# Side-chain swaps in a nanobody against a CARD domain-containing protein

The target is a CARD domain-containing protein from Pseudocrenilabrinae.

Target sequence: FAGASVAKNHFVDERRSKLIQRVSNITPILDDLLQKDFIDEEVYADIRAHKTSQEKMRNLLSHIVKDGDTSKEAFYQVLRKHQKMLIENLIQNSTK

Starting nanobody, numbered sequentially like the target: EVQLVESGGGLVQAGGSLRLSCVASGIEELSEDMAWYRQPPGNERDWVATIVGDFLMYADSVKGRFTVSRDNAKNTLYLQMNSLEPEDTATYYCWDHDRLIWGQGTLVTVSS

Predicted starting complex, target first:
């Protein structure tokens, strides 16, 4: 990692598909993001209106990615808090 | 007790370089998830860079100029800062996400 301008993408980007597939209890994550002002009430309500965890996660990721790298890092920290074992597994590139 | 101590800050002219160090004591090895944050004067603490496993992640404002790295034998996290700008002036903090501890901070002042 020689300080190149393009080393690796953010964890949230690199693991997008597995986050969508594997994160099932999204409500505590949404609550925490709302409390920290990373999403607003309208986004919170919109995400919760979706029927499946997969659709909820897709829509959440769409909002997070648009807001830039600070939002991605905040989301990563919230994921670590609520989904610790899953996130540790995905950091080590373990298979499902 | 586990402690993180930053060093390497100081006054530097725009275009210059600094390398910050964060030494961890009271532990046998650095956490997998380590980060740098900075707090500009009168502002909130902003994320700068994260190293976690094989992932290196940077805020857009520092990509291509800053490099995070670690030396596990020395329990030390580094931030190499090149092409410094006055907007990089801040107190820089080391963050251990696994242990939820902050360092004390080291001040970087970039003058024009």
């Amino acid at each position: 990692f020689a300080g190149a301008s393009v080393a690796k993408n953010h964890f949230v980007d690199e693991r997008r598909s597995k986050l969508i597939q594997r994160v099932s209890n999204i409500t505590p994550i949404l609550d925490d993001l709302l409390q920290k002002d990373f999403i607003d009430e309208e986004v919170y309500a919109d995400i919760r209106a979706h029927k499946t965890s997969q659709e909820k996660m897709r829509n959440l990721l769409s909002h997070i990615v648009k807001d830039g790298d600070t939002s991605k890092e905040a989301f990563y920290q919230v994921l670590r808090k609520h989904q610790k074992m899953l996130i540790e597994n995905l950091i080590q590139n373990s298979t499902k | 007790e586990v402690q993180l101590v930053e060093s390497g800050g100081g006054l530097v002219q725009a275009g210059g370089s600094l390398r910050l160090s964060c030494v961890a004591s009271g532990i046998e090895e650095l956490s997998e998830d380590m980060a740098w944050y900075r707090q500009p004067p009168g502002n909130e603490r902003d994320w700068v860079a994260t190293i976690v496993g094989d992932f290196l992640m940077y805020a857009d404002s520092v990509k291509g100029r800053f490099t995070v790295s670690r030396d596990n034998a020395k329990n030390t996290l580094y931030l190499q800062m090149n092409s410094l700008e006055p907007e990089d002036t801040a107190t820089y903090y080391c963050w251990d996400h696994d242990r939820l501890i902050w360092g004390q901070g080291t001040l970087v002042t970039v003058s024009s």

All structures and outcomes here are computed predictions, untested by experiment.

## T50I

The binder's T50, in CDR2, hydrogen-bonds to target E73. Isoleucine is predicted to impair binding, so the starting design remains the parent, the best design so far. The mutant has no reliable placement, plausibly because it removes a carboxylate's polar partner.

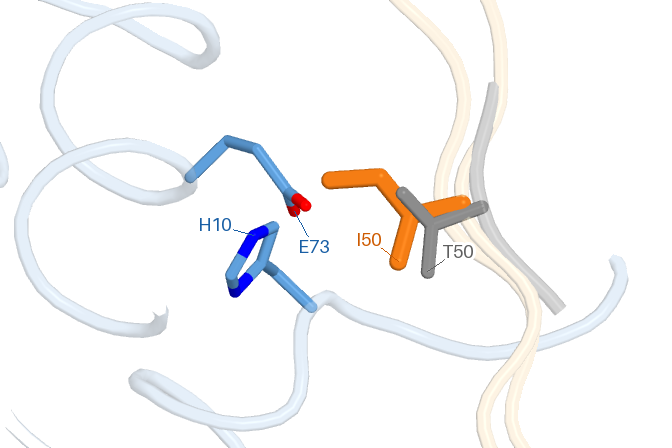
T50I overlaid on the parent's pose, with the old side chain gray, the new one orange, and target H10 and E73 blue. These views use one predicted model apiece and draw its polar contacts as dashes; the discussion ignores those that don't recur across predictions.

## F55S

F55 in CDR2 rests against target F11, E14 and R15. Serine gives a predicted loss and is dropped. The docking becomes uncertain, suggesting that this patch needs a large side chain to cover it.

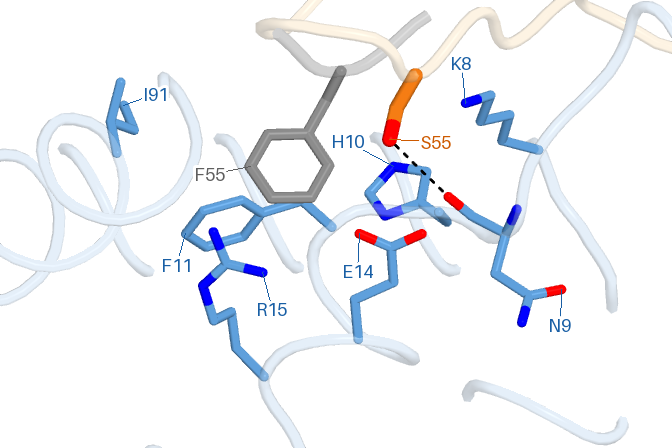
F55S with target F11, E14, R15 and their neighbours.

## V52I

V52 in CDR2 makes a hydrophobic contact with target I91. Adding one carbon is expected to hurt, and valine stays. There is no trustworthy pose to inspect, but space here may be tight.

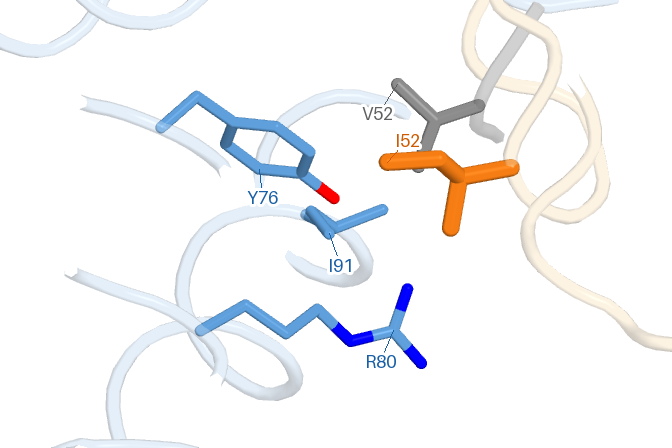
V52I with target Y76, R80 and I91.

## D33F/L56V

D33 in CDR1 lies against target Y76, hydrogen-bonds to it and forms a salt bridge with R80, while L56 in CDR2 grazes target K8. The pair is predicted to impair binding and is discarded. No convincing complex emerges. Losing the aspartate's polar contacts is a likely cause, though neither swap is isolated.

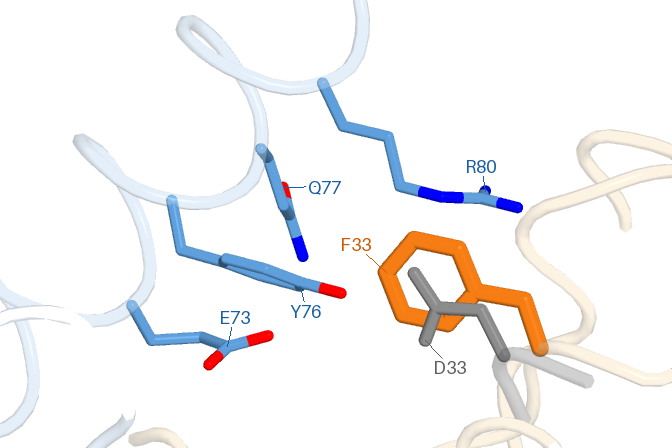
D33F with target E73, Y76, Q77 and R80.

## L56F

This mutant changes only the binder's L56, with its glancing contact to target K8. Predicted binding is essentially unchanged, and the parent stands. Phenylalanine merely brushes target N9, so the ring apparently finds little to bury itself against.

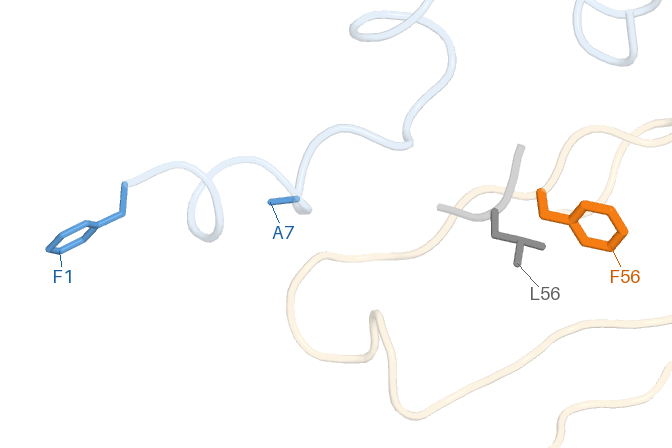
L56F with target F1 and A7.

## H97Y

H97 in CDR3 sits against target Q77 and R80. With tyrosine the modelled interface deteriorates, so histidine is retained. The mutant cannot be placed with confidence; perhaps the longer ring crowds those target side chains.

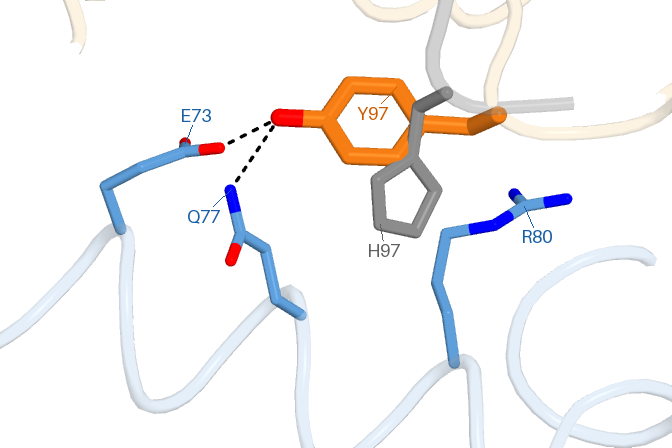
H97Y with target E73, Q77 and R80.

## F55Y

This swap adds a hydroxyl to binder F55, the ring lying against target F11, E14 and R15. The predicted gain is large, and the mutant becomes the parent.

The nanobody shifts, and Y55 contacts target K8, F11, I91 and S94. Framework W47 gains contact with target H10 and a backbone hydrogen bond to T70. Binder A59 meets target D69, which loses its salt bridge to binder K63. Tyrosine may suit this partly polar patch by keeping the ring while adding a polar tip, though the benefit could come from the whole rearrangement.

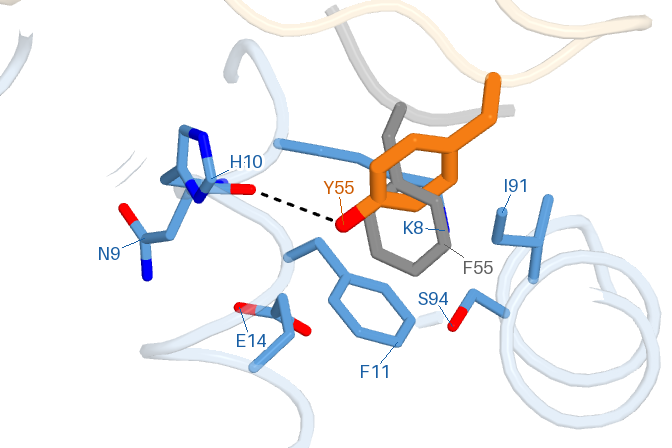
F55Y with target residues including K8, F11, I91 and S94.

## D33M/L56Q

In the new parent, binder D33 still bonds to target Y76 and R80, and binder L56 skims target K8. Together these swaps are expected to hurt badly, and neither is kept. M33 touches target Y76, Q77 and R80 without the hydrogen bond or salt bridge, while Q56 stays marginal. Binder E32 also comes near the like-charged target E88. Hydrophobic contact seems a poor substitute for polar bonding at 33, although the glutamine may contribute.

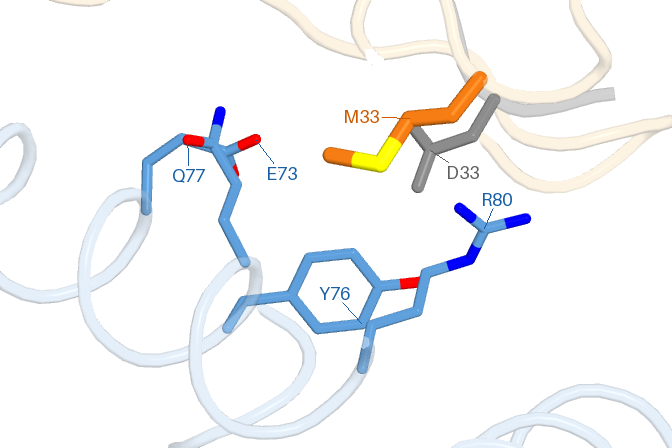
D33M with target E73, Y76, Q77 and R80.

## D54F/L56R

In CDR2, D54 has no steady partner and L56 only just reaches target K8. The modelled interface comes out about level, leaving the parent in place. F54 lies against target A2 and G3, and R56 makes a backbone-to-backbone hydrogen bond with target A7. These contacts may be worth little because the target's N-terminal loop is probably flexible.

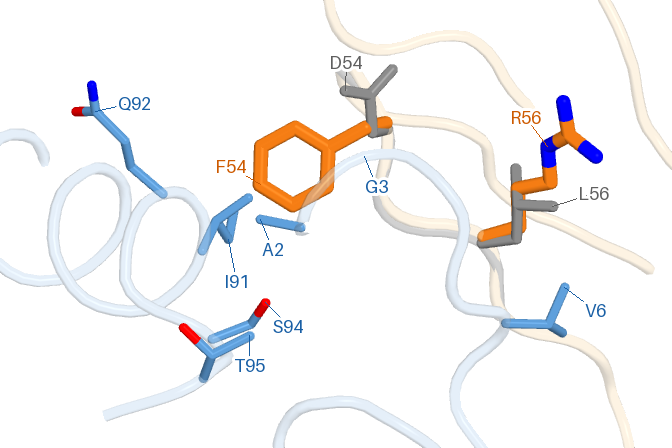
D54F/L56R with target residues including A2, G3 and V6.

## Y55F/H97T

Binder Y55 contacts target K8, F11, I91 and S94, while binder H97 contacts target Q77 and R80. Swapping both makes no real difference to predicted binding, and the parent is kept. F55 holds on to target F11 and S94, and T97 only to Q77. Either the hydroxyl is dispensable in this setting or threonine offsets its loss; the pair cannot tell us which.

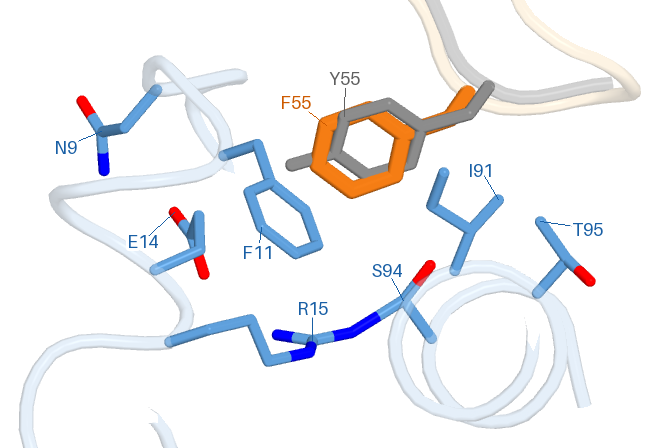
Y55F with target residues including F11, E14, I91 and S94.

## L100E

L100 in CDR3 makes no consistent contact with the target. Glutamate is predicted to improve binding and joins Y55 in the parent. E100 has no steady partner either, although binder D54 now touches target G3. The contacts do not explain this gain. Longer-range attraction to the target's basic residues is one possibility.

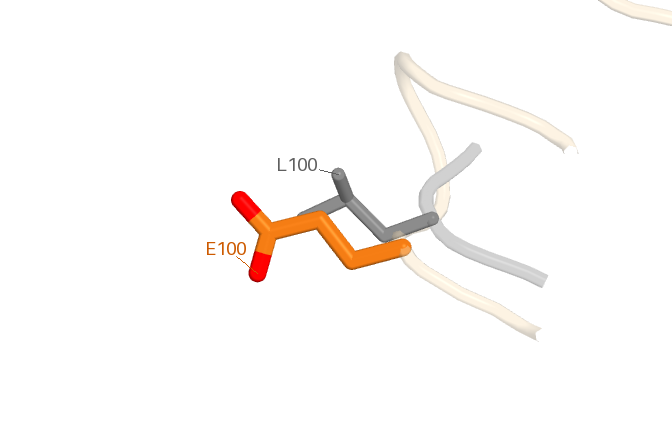
L100E, with no target residue near enough to draw.

## W95E

W95 in CDR3 lightly touches target Q77. The swap brings a predicted loss and is not carried forward. E95 does hydrogen-bond to Q77, and binder Y55 to target E14, but binder D54 leaves target G3. The tryptophan's bulk may support the binder's loop in a way that new hydrogen bonds cannot replace.

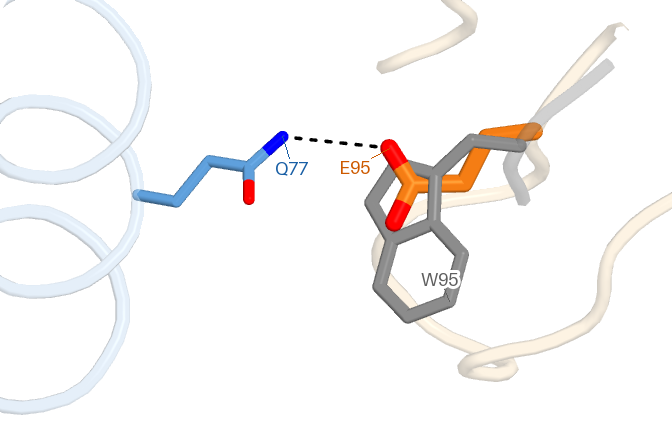
W95E with target Q77.

## D33R

Here the charge is reversed at binder D33, the partner of target Y76 and R80. The modelled interface deteriorates sharply, and the parent is unchanged. No dependable pose remains, most likely because a long, positive side chain crowds and repels R80.

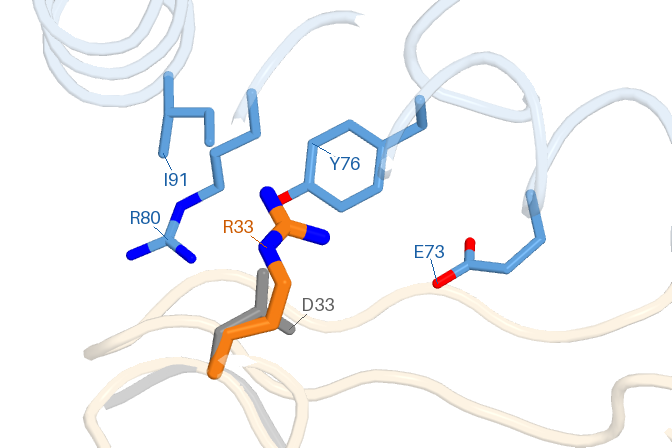
D33R overlaid on the parent's pose, with target E73, Y76, R80 and I91.

## L56Y/A59V

In the current parent, binder L56 pairs its backbone with target S5 and A7 and leans on V6, while binder A59 sits against target D69. Enlarging both produces a large predicted loss, and the mutant is set aside.

The pose moves, leaving Y56 and V59 with only faint contacts. The backbone pairing disappears, and binder W47 loses its contact with target H10 and its hydrogen bond to T70. Added bulk may pry this edge open, but either swap could be responsible.

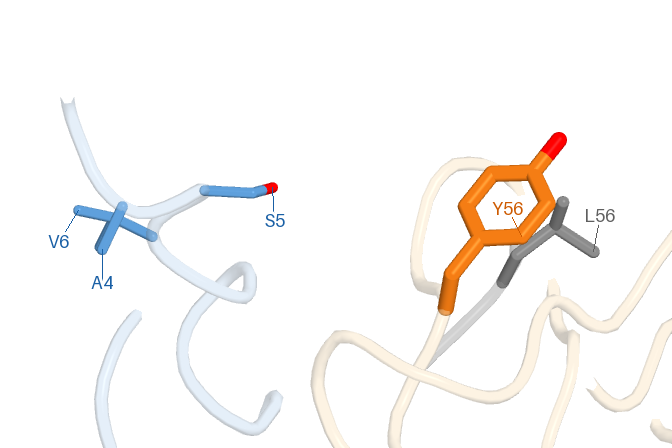
L56Y with target A4, S5 and V6.

## D33S/H97T

Binder D33 hydrogen-bonds to target Y76 and pairs with R80, and binder H97 lies against target Q77 and R80. The two smaller residues are expected to help, and both enter the parent.

S33 gives up the salt bridge but keeps the Y76 hydrogen bond and still touches R80, while T97 contacts Q77. Elsewhere, binder W47 hydrogen-bonds to target E73, binder W95 settles against target Q77, and binder D98 gains a salt bridge to target K84. Smaller polar side chains may let this face seat more closely, though the credit belongs to the pair.

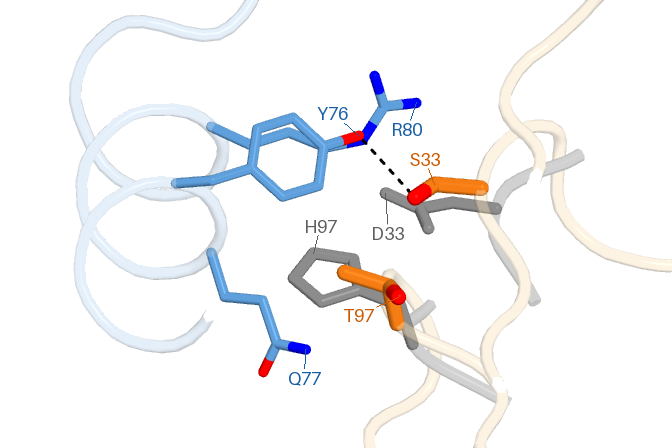
D33S/H97T with target Y76, Q77 and R80.

## D54M

Binder D54 now touches target G3 and pairs its backbone with S5. Methionine leaves predicted binding about where it was, so aspartate stays. M54 keeps both contacts and adds target A4, and binder E100 forms a salt bridge with target K81. A position that works mainly through its backbone would plausibly tolerate such a change.

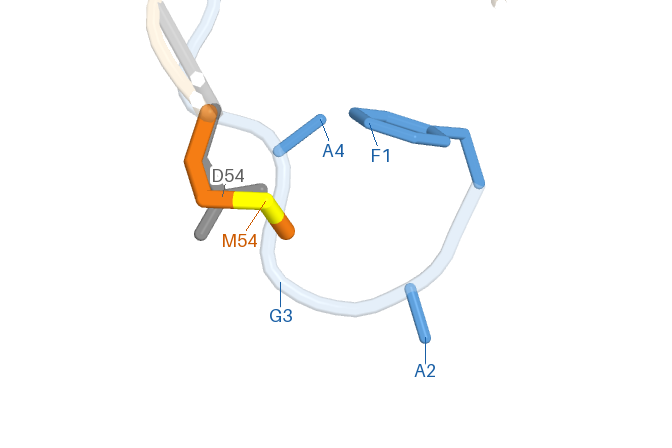
D54M with target F1, A2, G3 and A4.

## D33S/F55Y/H97T/L100E and what the target wants

The best design carries these four swaps. Its interface is modelled with confidence, and it is predicted to bind far better than the starting nanobody.

Final sequence: EVQLVESGGGLVQAGGSLRLSCVASGIEELSESMAWYRQPPGNERDWVATIVGDYLMYADSVKGRFTVSRDNAKNTLYLQMNSLEPEDTATYYCWDTDREIWGQGTLVTVSS

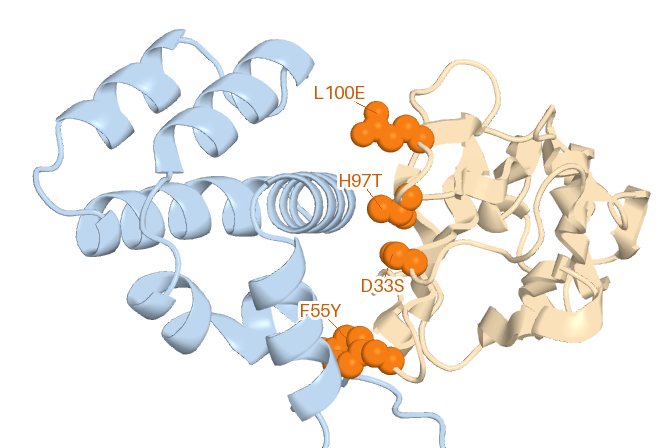
The final complex, with the target pale blue, the binder pale orange and the swapped side chains as orange spheres.

In CDR2, the predictions favor an aromatic ring at 55, with tyrosine the best supported, against target F11, I91 and S94. They also favor valine at 52 beside target I91 and threonine at 50 to bond with target E73. The backbones of binder 54 and 56 pair with the target's N-terminal loop, and their side chains allow some variation. Binder W47 and M57, never swapped, cover target H10 and nearby residues.

Along the target helix bearing Y76, Q77 and R80, the predictions favor small polar residues: a hydrogen-bonding serine at binder 33 together with threonine at 97. Binder W95 meets target Q77, and the acidic binder D98 pairs with target R80 and K84. Glutamate is preferred to leucine at binder 100, despite lacking a steady contact.

The binder changes to avoid, by these predictions, are isoleucine at 50 or 52, serine at 55, glutamate at 95, tyrosine at 97, arginine and probably bulky hydrophobic residues at 33, and enlarging 56 and 59 together.